Engineer: The target is protein RepB from Lactobacillales: MENENRTDWTLPRKNLNPKTKQPYKRGRNWWIVVYPESLPENWKEIISTEPVAISPLHDKDVNADGTKKKPHYHIVFNYKGNKSFEQMDEMARVLRAPIPERVLLQSFK

The starting nanobody, numbered sequentially along its chain, is: QLQLVESGGGLVQAGGSMRLSCAASRNGIQYTVGWHRQAPGKQRELVAKILFDVTTYADSVKGRFTISRDNTKNTVYLQMNSLKVEDTAVYYCAAIRFSFNEEYWGQGTQVTVSS

Analyst: Every structure and binding outcome here is computed from a model, not measured.

Engineer: The first mutation is Y31→F in the binder's CDR1, where the tyrosine has no steady hold on the target. Does it bring stronger predicted binding than the start?

Analyst: No, predicted binding matches the start, which we keep. F31 also makes no lasting contact, probably why the hydroxyl is dispensable. Elsewhere, binder D59 loses its salt bridge to target K14.

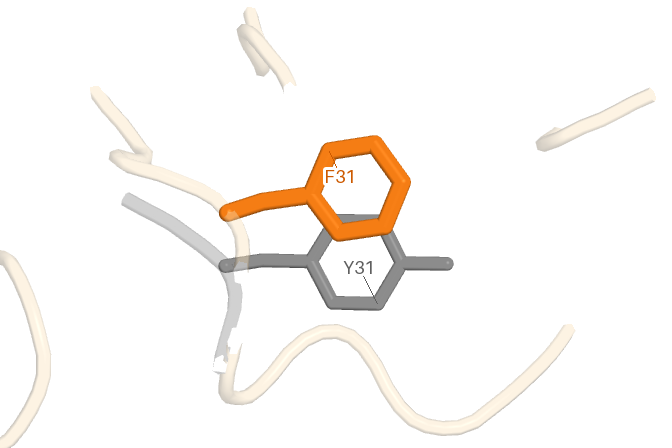
Y31→F, with no target residue near enough to draw; close-ups show the old side chain gray, the new orange and target residues blue. Dashes in these pictures mark polar contacts in a single prediction; only those that persist from model to model count as bonds in the text.

Engineer: F52 in CDR2 rests against target I46 and V94. Real talk, is F52→Y bad news for binding?

Analyst: No, good news: predicted binding rises, making this the best design so far. Y52 touches the same residues, while binder K49 gains contact with target W9, and binder Q30 and D59 lose bonds to target E45 and K14. These contacts don't clearly explain the gain.

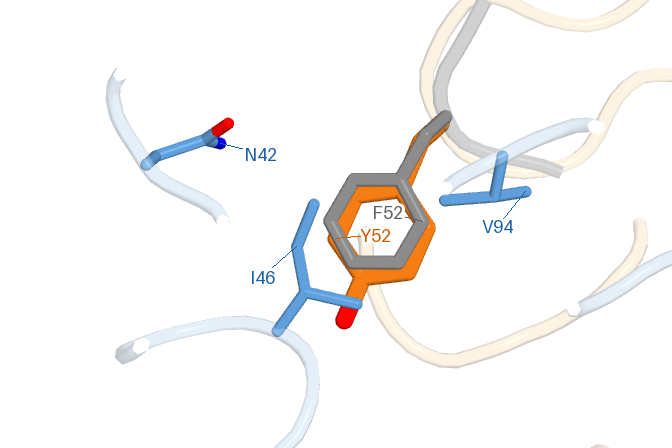
F52→Y with target N42, I46 and V94.

Engineer: L51 in CDR2 touches target E90 and V94, and I96 in CDR3 touches target W9. Which binds more tightly, a variant with L51→N and I96→P or the best design so far?

Analyst: The best design so far, by a wide predicted margin. The variant cannot be placed reliably on the target. Asparagine may spoil hydrophobic packing, or proline may distort CDR3, but their effects can't be separated.

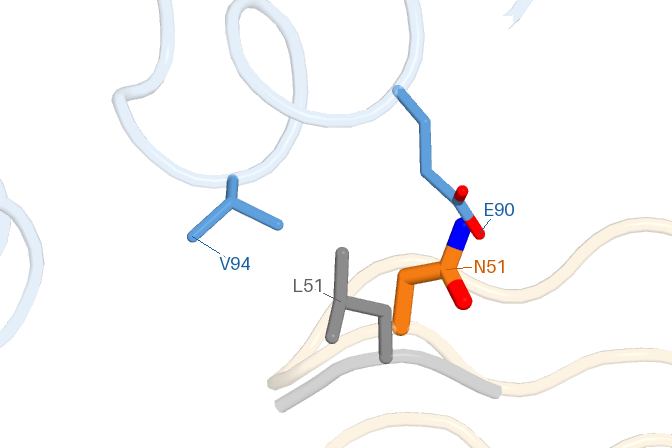
L51→N laid onto the earlier design's pose, with target E90 and V94.

Engineer: F100 in CDR3 has no stable target contact. Which way does affinity move with F100→T?

Analyst: Sharply upward in the prediction, so T100 is carried forward. It only grazes target K83, but binder N101 gains hydrogen bonds to K83 and the backbone of target N82. Binder F98 gains contact with target M88, while binder S99 loses its bond to target E50. The smaller residue may let its neighbors settle better.

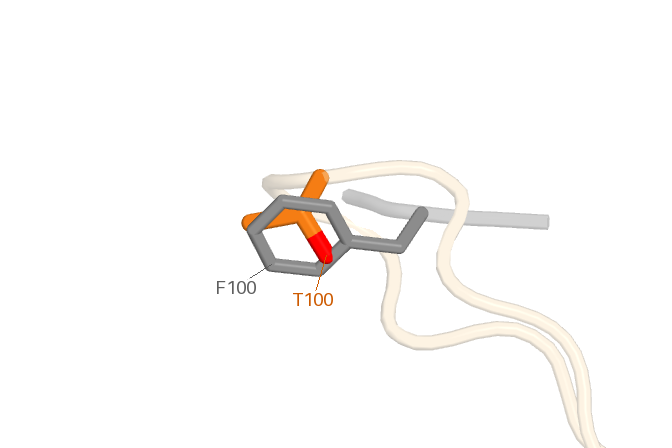
F100→T, with no target residue near enough to draw.

Engineer: G28 in CDR1 also lacks a steady contact. Does G28→I strengthen binding over the best design so far?

Analyst: No, modelled binding is about level, so it is set aside. I28 finds no partner either, which may be why. Binder T32 loses a hydrogen bond to target E90.

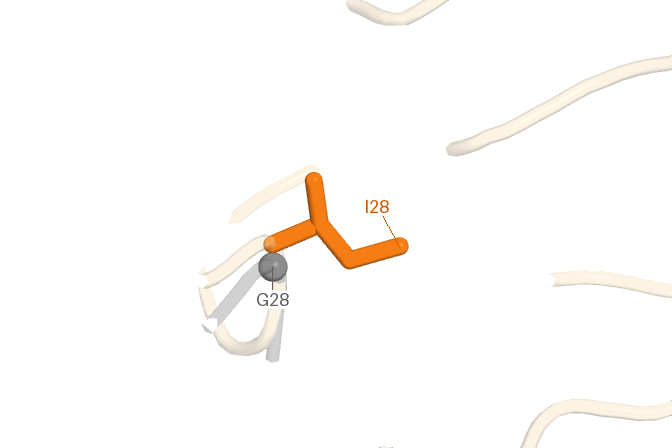
G28→I, with no target residue in drawing range.

Engineer: Now G28→I comes with I96→T, replacing the CDR3 isoleucine that leans on target W9. Is that bad news for binding?

Analyst: No, predicted binding improves, and both mutations join the best design so far. Neither new residue holds a steady contact, and binder T32, H36 and L46 also let go of W9. Since G28→I alone is neutral, I96→T probably drives the gain, though the lost contacts don't explain it.

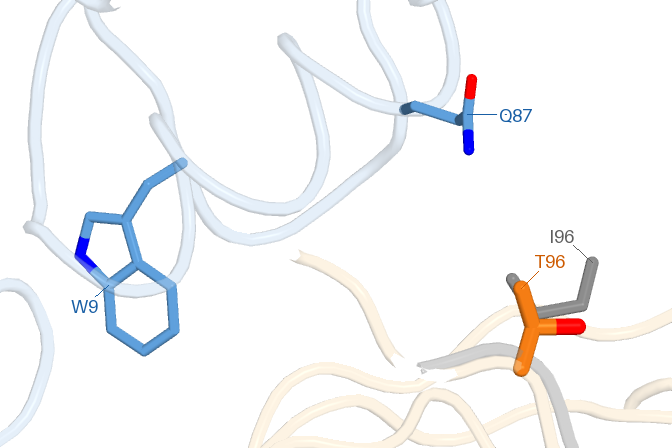
I96→T with target W9 and Q87.

Engineer: Binder Y52 lies against target I46 and V94. Which binds more tightly, the Y52→S variant or the best design so far?

Analyst: Neither; they are predicted to be equivalent, and Y52 stays. Serine keeps only V94, but binder Q30 gains hydrogen bonds to target S48, T49 and the E45 backbone, possibly compensating.

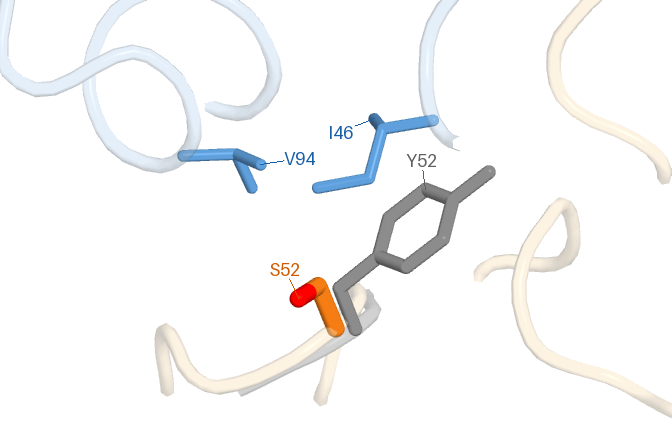
Y52→S with target I46 and V94.

Engineer: V54 in CDR2 touches target R93 and V94, and N101 in CDR3 hydrogen-bonds to target K83, Q87 and the N82 backbone. Where does affinity go with V54→Q and N101→Y?

Analyst: Steeply downward in the model, so neither is kept. Q54 retains valine's partners, while Y101 keeps the N82 bond and meets target G81, but loses the K83 and Q87 bonds. Binder K49 and T55 lose contacts too. Disrupting asparagine's network may matter, but neither mutation is isolated.

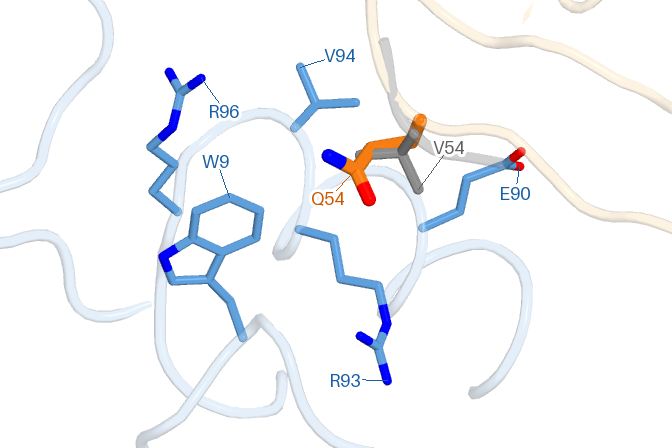
V54→Q with target W9, E90, R93, V94 and R96.

Engineer: D53 in CDR2 forms a salt bridge with target R96. Does D53→W bring stronger binding?

Analyst: No, predicted binding matches the best design so far, so D53 remains. Tryptophan gives up the bridge and lies against target P40, I46 and V94, apparently with little net effect.

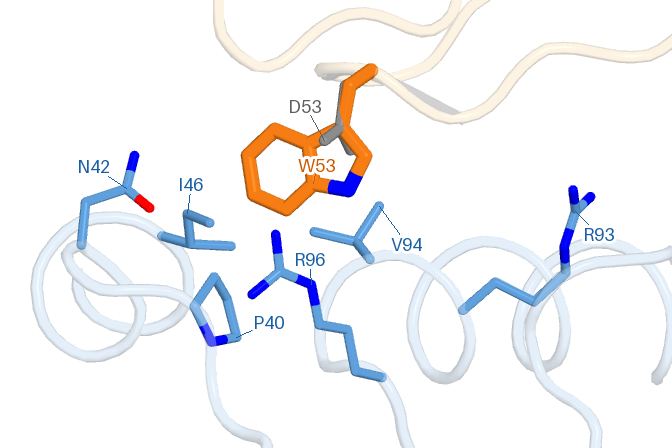
D53→W with target P40, I46, V94 and R96.

Engineer: F98 in CDR3 nestles among target E50, K83, Q87, M88 and M91, its backbone hydrogen-bonded to K83. Is F98→W bad news?

Analyst: Yes, predicted binding suffers badly, and F98 stays. Tryptophan keeps all those contacts and adds target Y79, so lost contacts are not the explanation. The larger ring may fit this pocket only with strain.

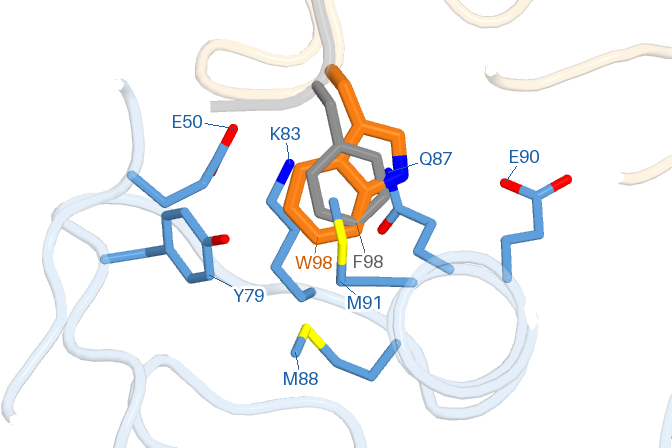
F98→W with target E50, Y79, K83, Q87, M88 and M91.

Engineer: In that same pocket, compare F98→H with the best design so far. Which binds more tightly?

Analyst: Neither; they look equivalent in the model, so phenylalanine remains. Histidine still touches target E50 and M91, keeps the K83 bond, and hydrogen-bonds to E50 and the Q87 backbone. The backbone of binder S99 also bonds to E50. Polar bonds from a compact ring plausibly offset the reduced packing.

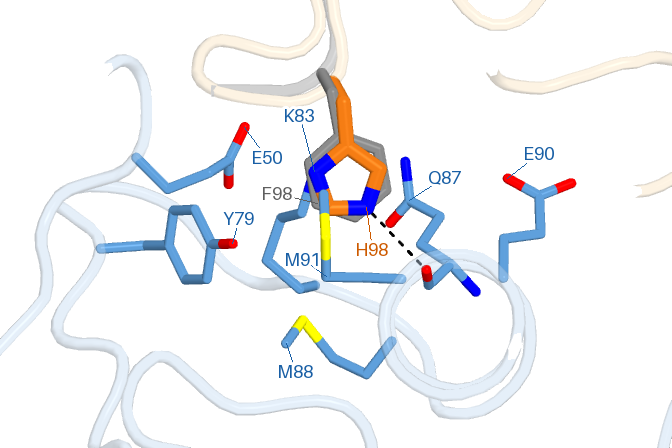
F98→H with target E50, K83, Q87, M88 and M91.

Engineer: Binder Y52 touches target I46 and V94, and binder V54 touches target R93 and V94. Which way does affinity move with Y52→E and V54→Q?

Analyst: Far downward, by prediction, and both are dropped. No trustworthy bound arrangement emerges. Adding charge and polarity around hydrophobic V94 may be costly, though either mutation could be responsible.

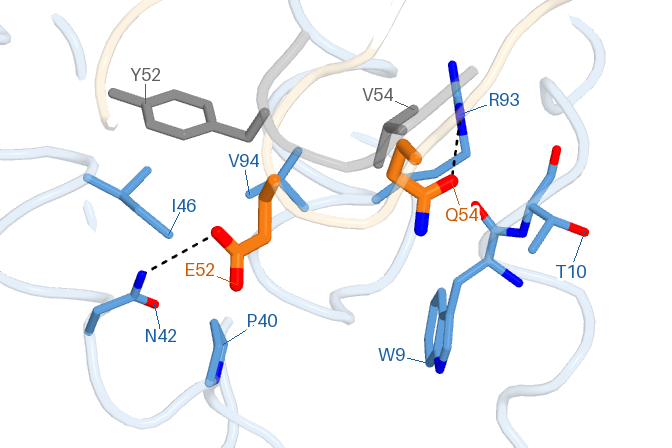
Y52→E and V54→Q with target residues including I46, R93 and V94.

Engineer: T55 in CDR2 hydrogen-bonds through its backbone to target R93. Does T55→L give stronger binding?

Analyst: No, computed binding is about the same, and T55 stays. Leucine keeps the bond, presumably because it needs no particular side chain. Binder N101 also gains packing against target K83.

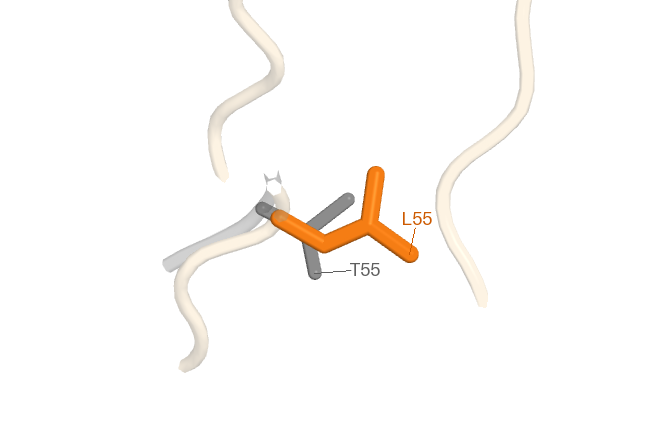
T55→L, with no target residue near enough to draw.

Engineer: Q30 in CDR1 sits against target T49. Honestly, is Q30→N bad news?

Analyst: No, the prediction is neutral, and Q30 remains. Asparagine keeps that contact and adds a hydrogen bond to T49, while binder F98 loses touch with target E50. The changes may cancel.

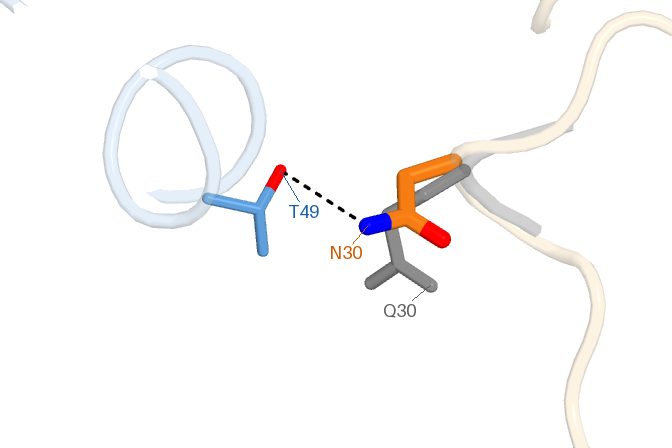
Q30→N with target T49.

Engineer: Binder D53 pairs with target R96. Which binds more tightly, the D53→E variant or the best design so far?

Analyst: Neither, as modelled, so aspartate stays. Glutamate forms the same salt bridge, and the flexible arginine probably accommodates its extra length.

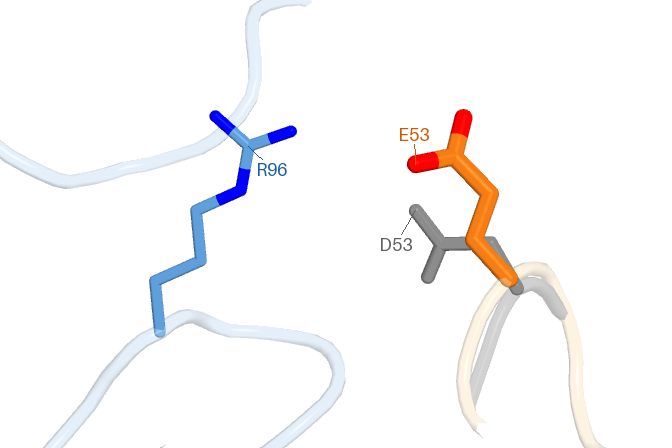
D53→E with target R96.

Engineer: Binder Y52 covers target I46 and V94, and binder N101 bonds to target N82, K83 and Q87. Where does affinity move with Y52→N and N101→I?

Analyst: Predicted affinity falls a long way, and neither is kept. N52 retains both contacts and bonds to target N42, but I101 has no steady partner. Binder I29 and Q30 gain contacts around target E45, while binder K49 and L51 lose some around target E90. Isoleucine's side chain cannot hydrogen-bond, making it the likelier culprit, though the pairing leaves that unproven.

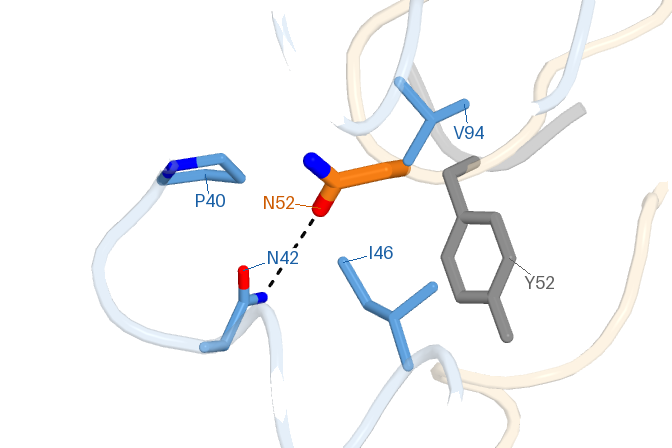
Y52→N with target P40, N42, I46 and V94.

Engineer: D53→T replaces the binder aspartate that bridges to target R96. Does stronger binding result?

Analyst: No, expected binding matches the best design so far, which stands. Threonine makes no lasting contact, and binder T55 loses its bond to target R93. The salt bridge therefore seems to contribute little.

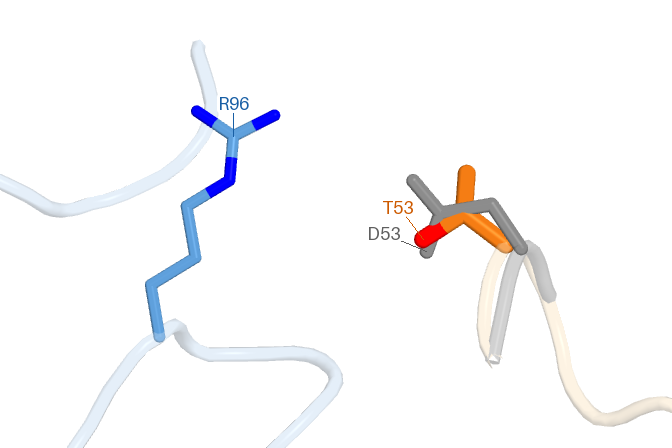
D53→T with target R96.

Engineer: K49 in CDR2 forms salt bridges with target E86 and E90 and lies along E90. Is K49→N bad news for binding?

Analyst: No, it's neutral news in the prediction, and K49 stays. Asparagine hydrogen-bonds to E90, and binder N101 gains packing against target K83, perhaps enough to replace the charge pairing.

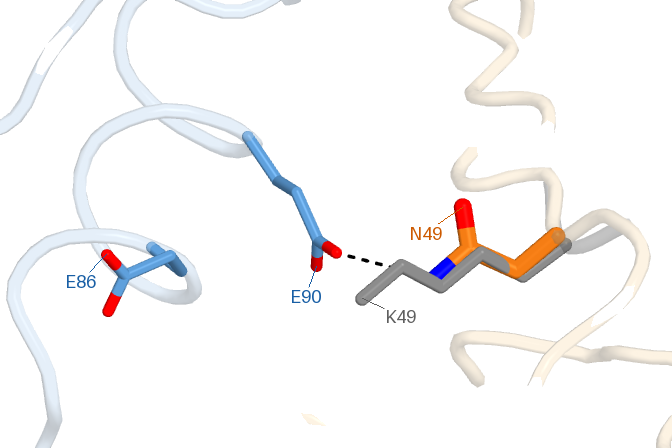
K49→N with target E86 and E90.

Engineer: Which design ranks best overall?

Analyst: The one carrying G28→I, F52→Y, I96→T and F100→T, predicted to bind far better than the start, with a confidently modelled interface: QLQLVESGGGLVQAGGSMRLSCAASRNIIQYTVGWHRQAPGKQRELVAKILYDVTTYADSVKGRFTISRDNTKNTVYLQMNSLKVEDTAVYYCAATRFSTNEEYWGQGTQVTVSS

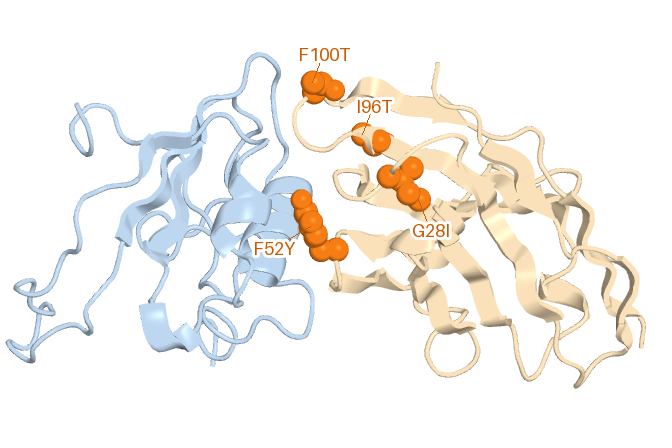
The final complex, target pale blue and binder pale orange, with side chains that differ from the start as orange spheres.

Engineer: What does this target want from a binder?

Analyst: In CDR3, the predictions favor a single ring, phenylalanine or histidine, at 98 beside target E50 and M91, and probably asparagine at 101, bonding to target N82, K83 and Q87. Threonine is favored over the larger hydrophobic residue at 100, and apparently at 96, despite little direct contact.

In CDR2, L51, Y52 and V54 cover the helical patch around target V94. Hydrophobic side chains seem suitable at 51 and 54, while 52 accepts tyrosine or serine. The salt bridges from binder K49 and D53 each look replaceable.

The predictions argue against tryptophan at 98. They also disfavor L51→N with I96→P, V54→Q with either Y52→E or N101→Y, and Y52→N with N101→I, though those warnings apply to the pairs rather than to any single mutation.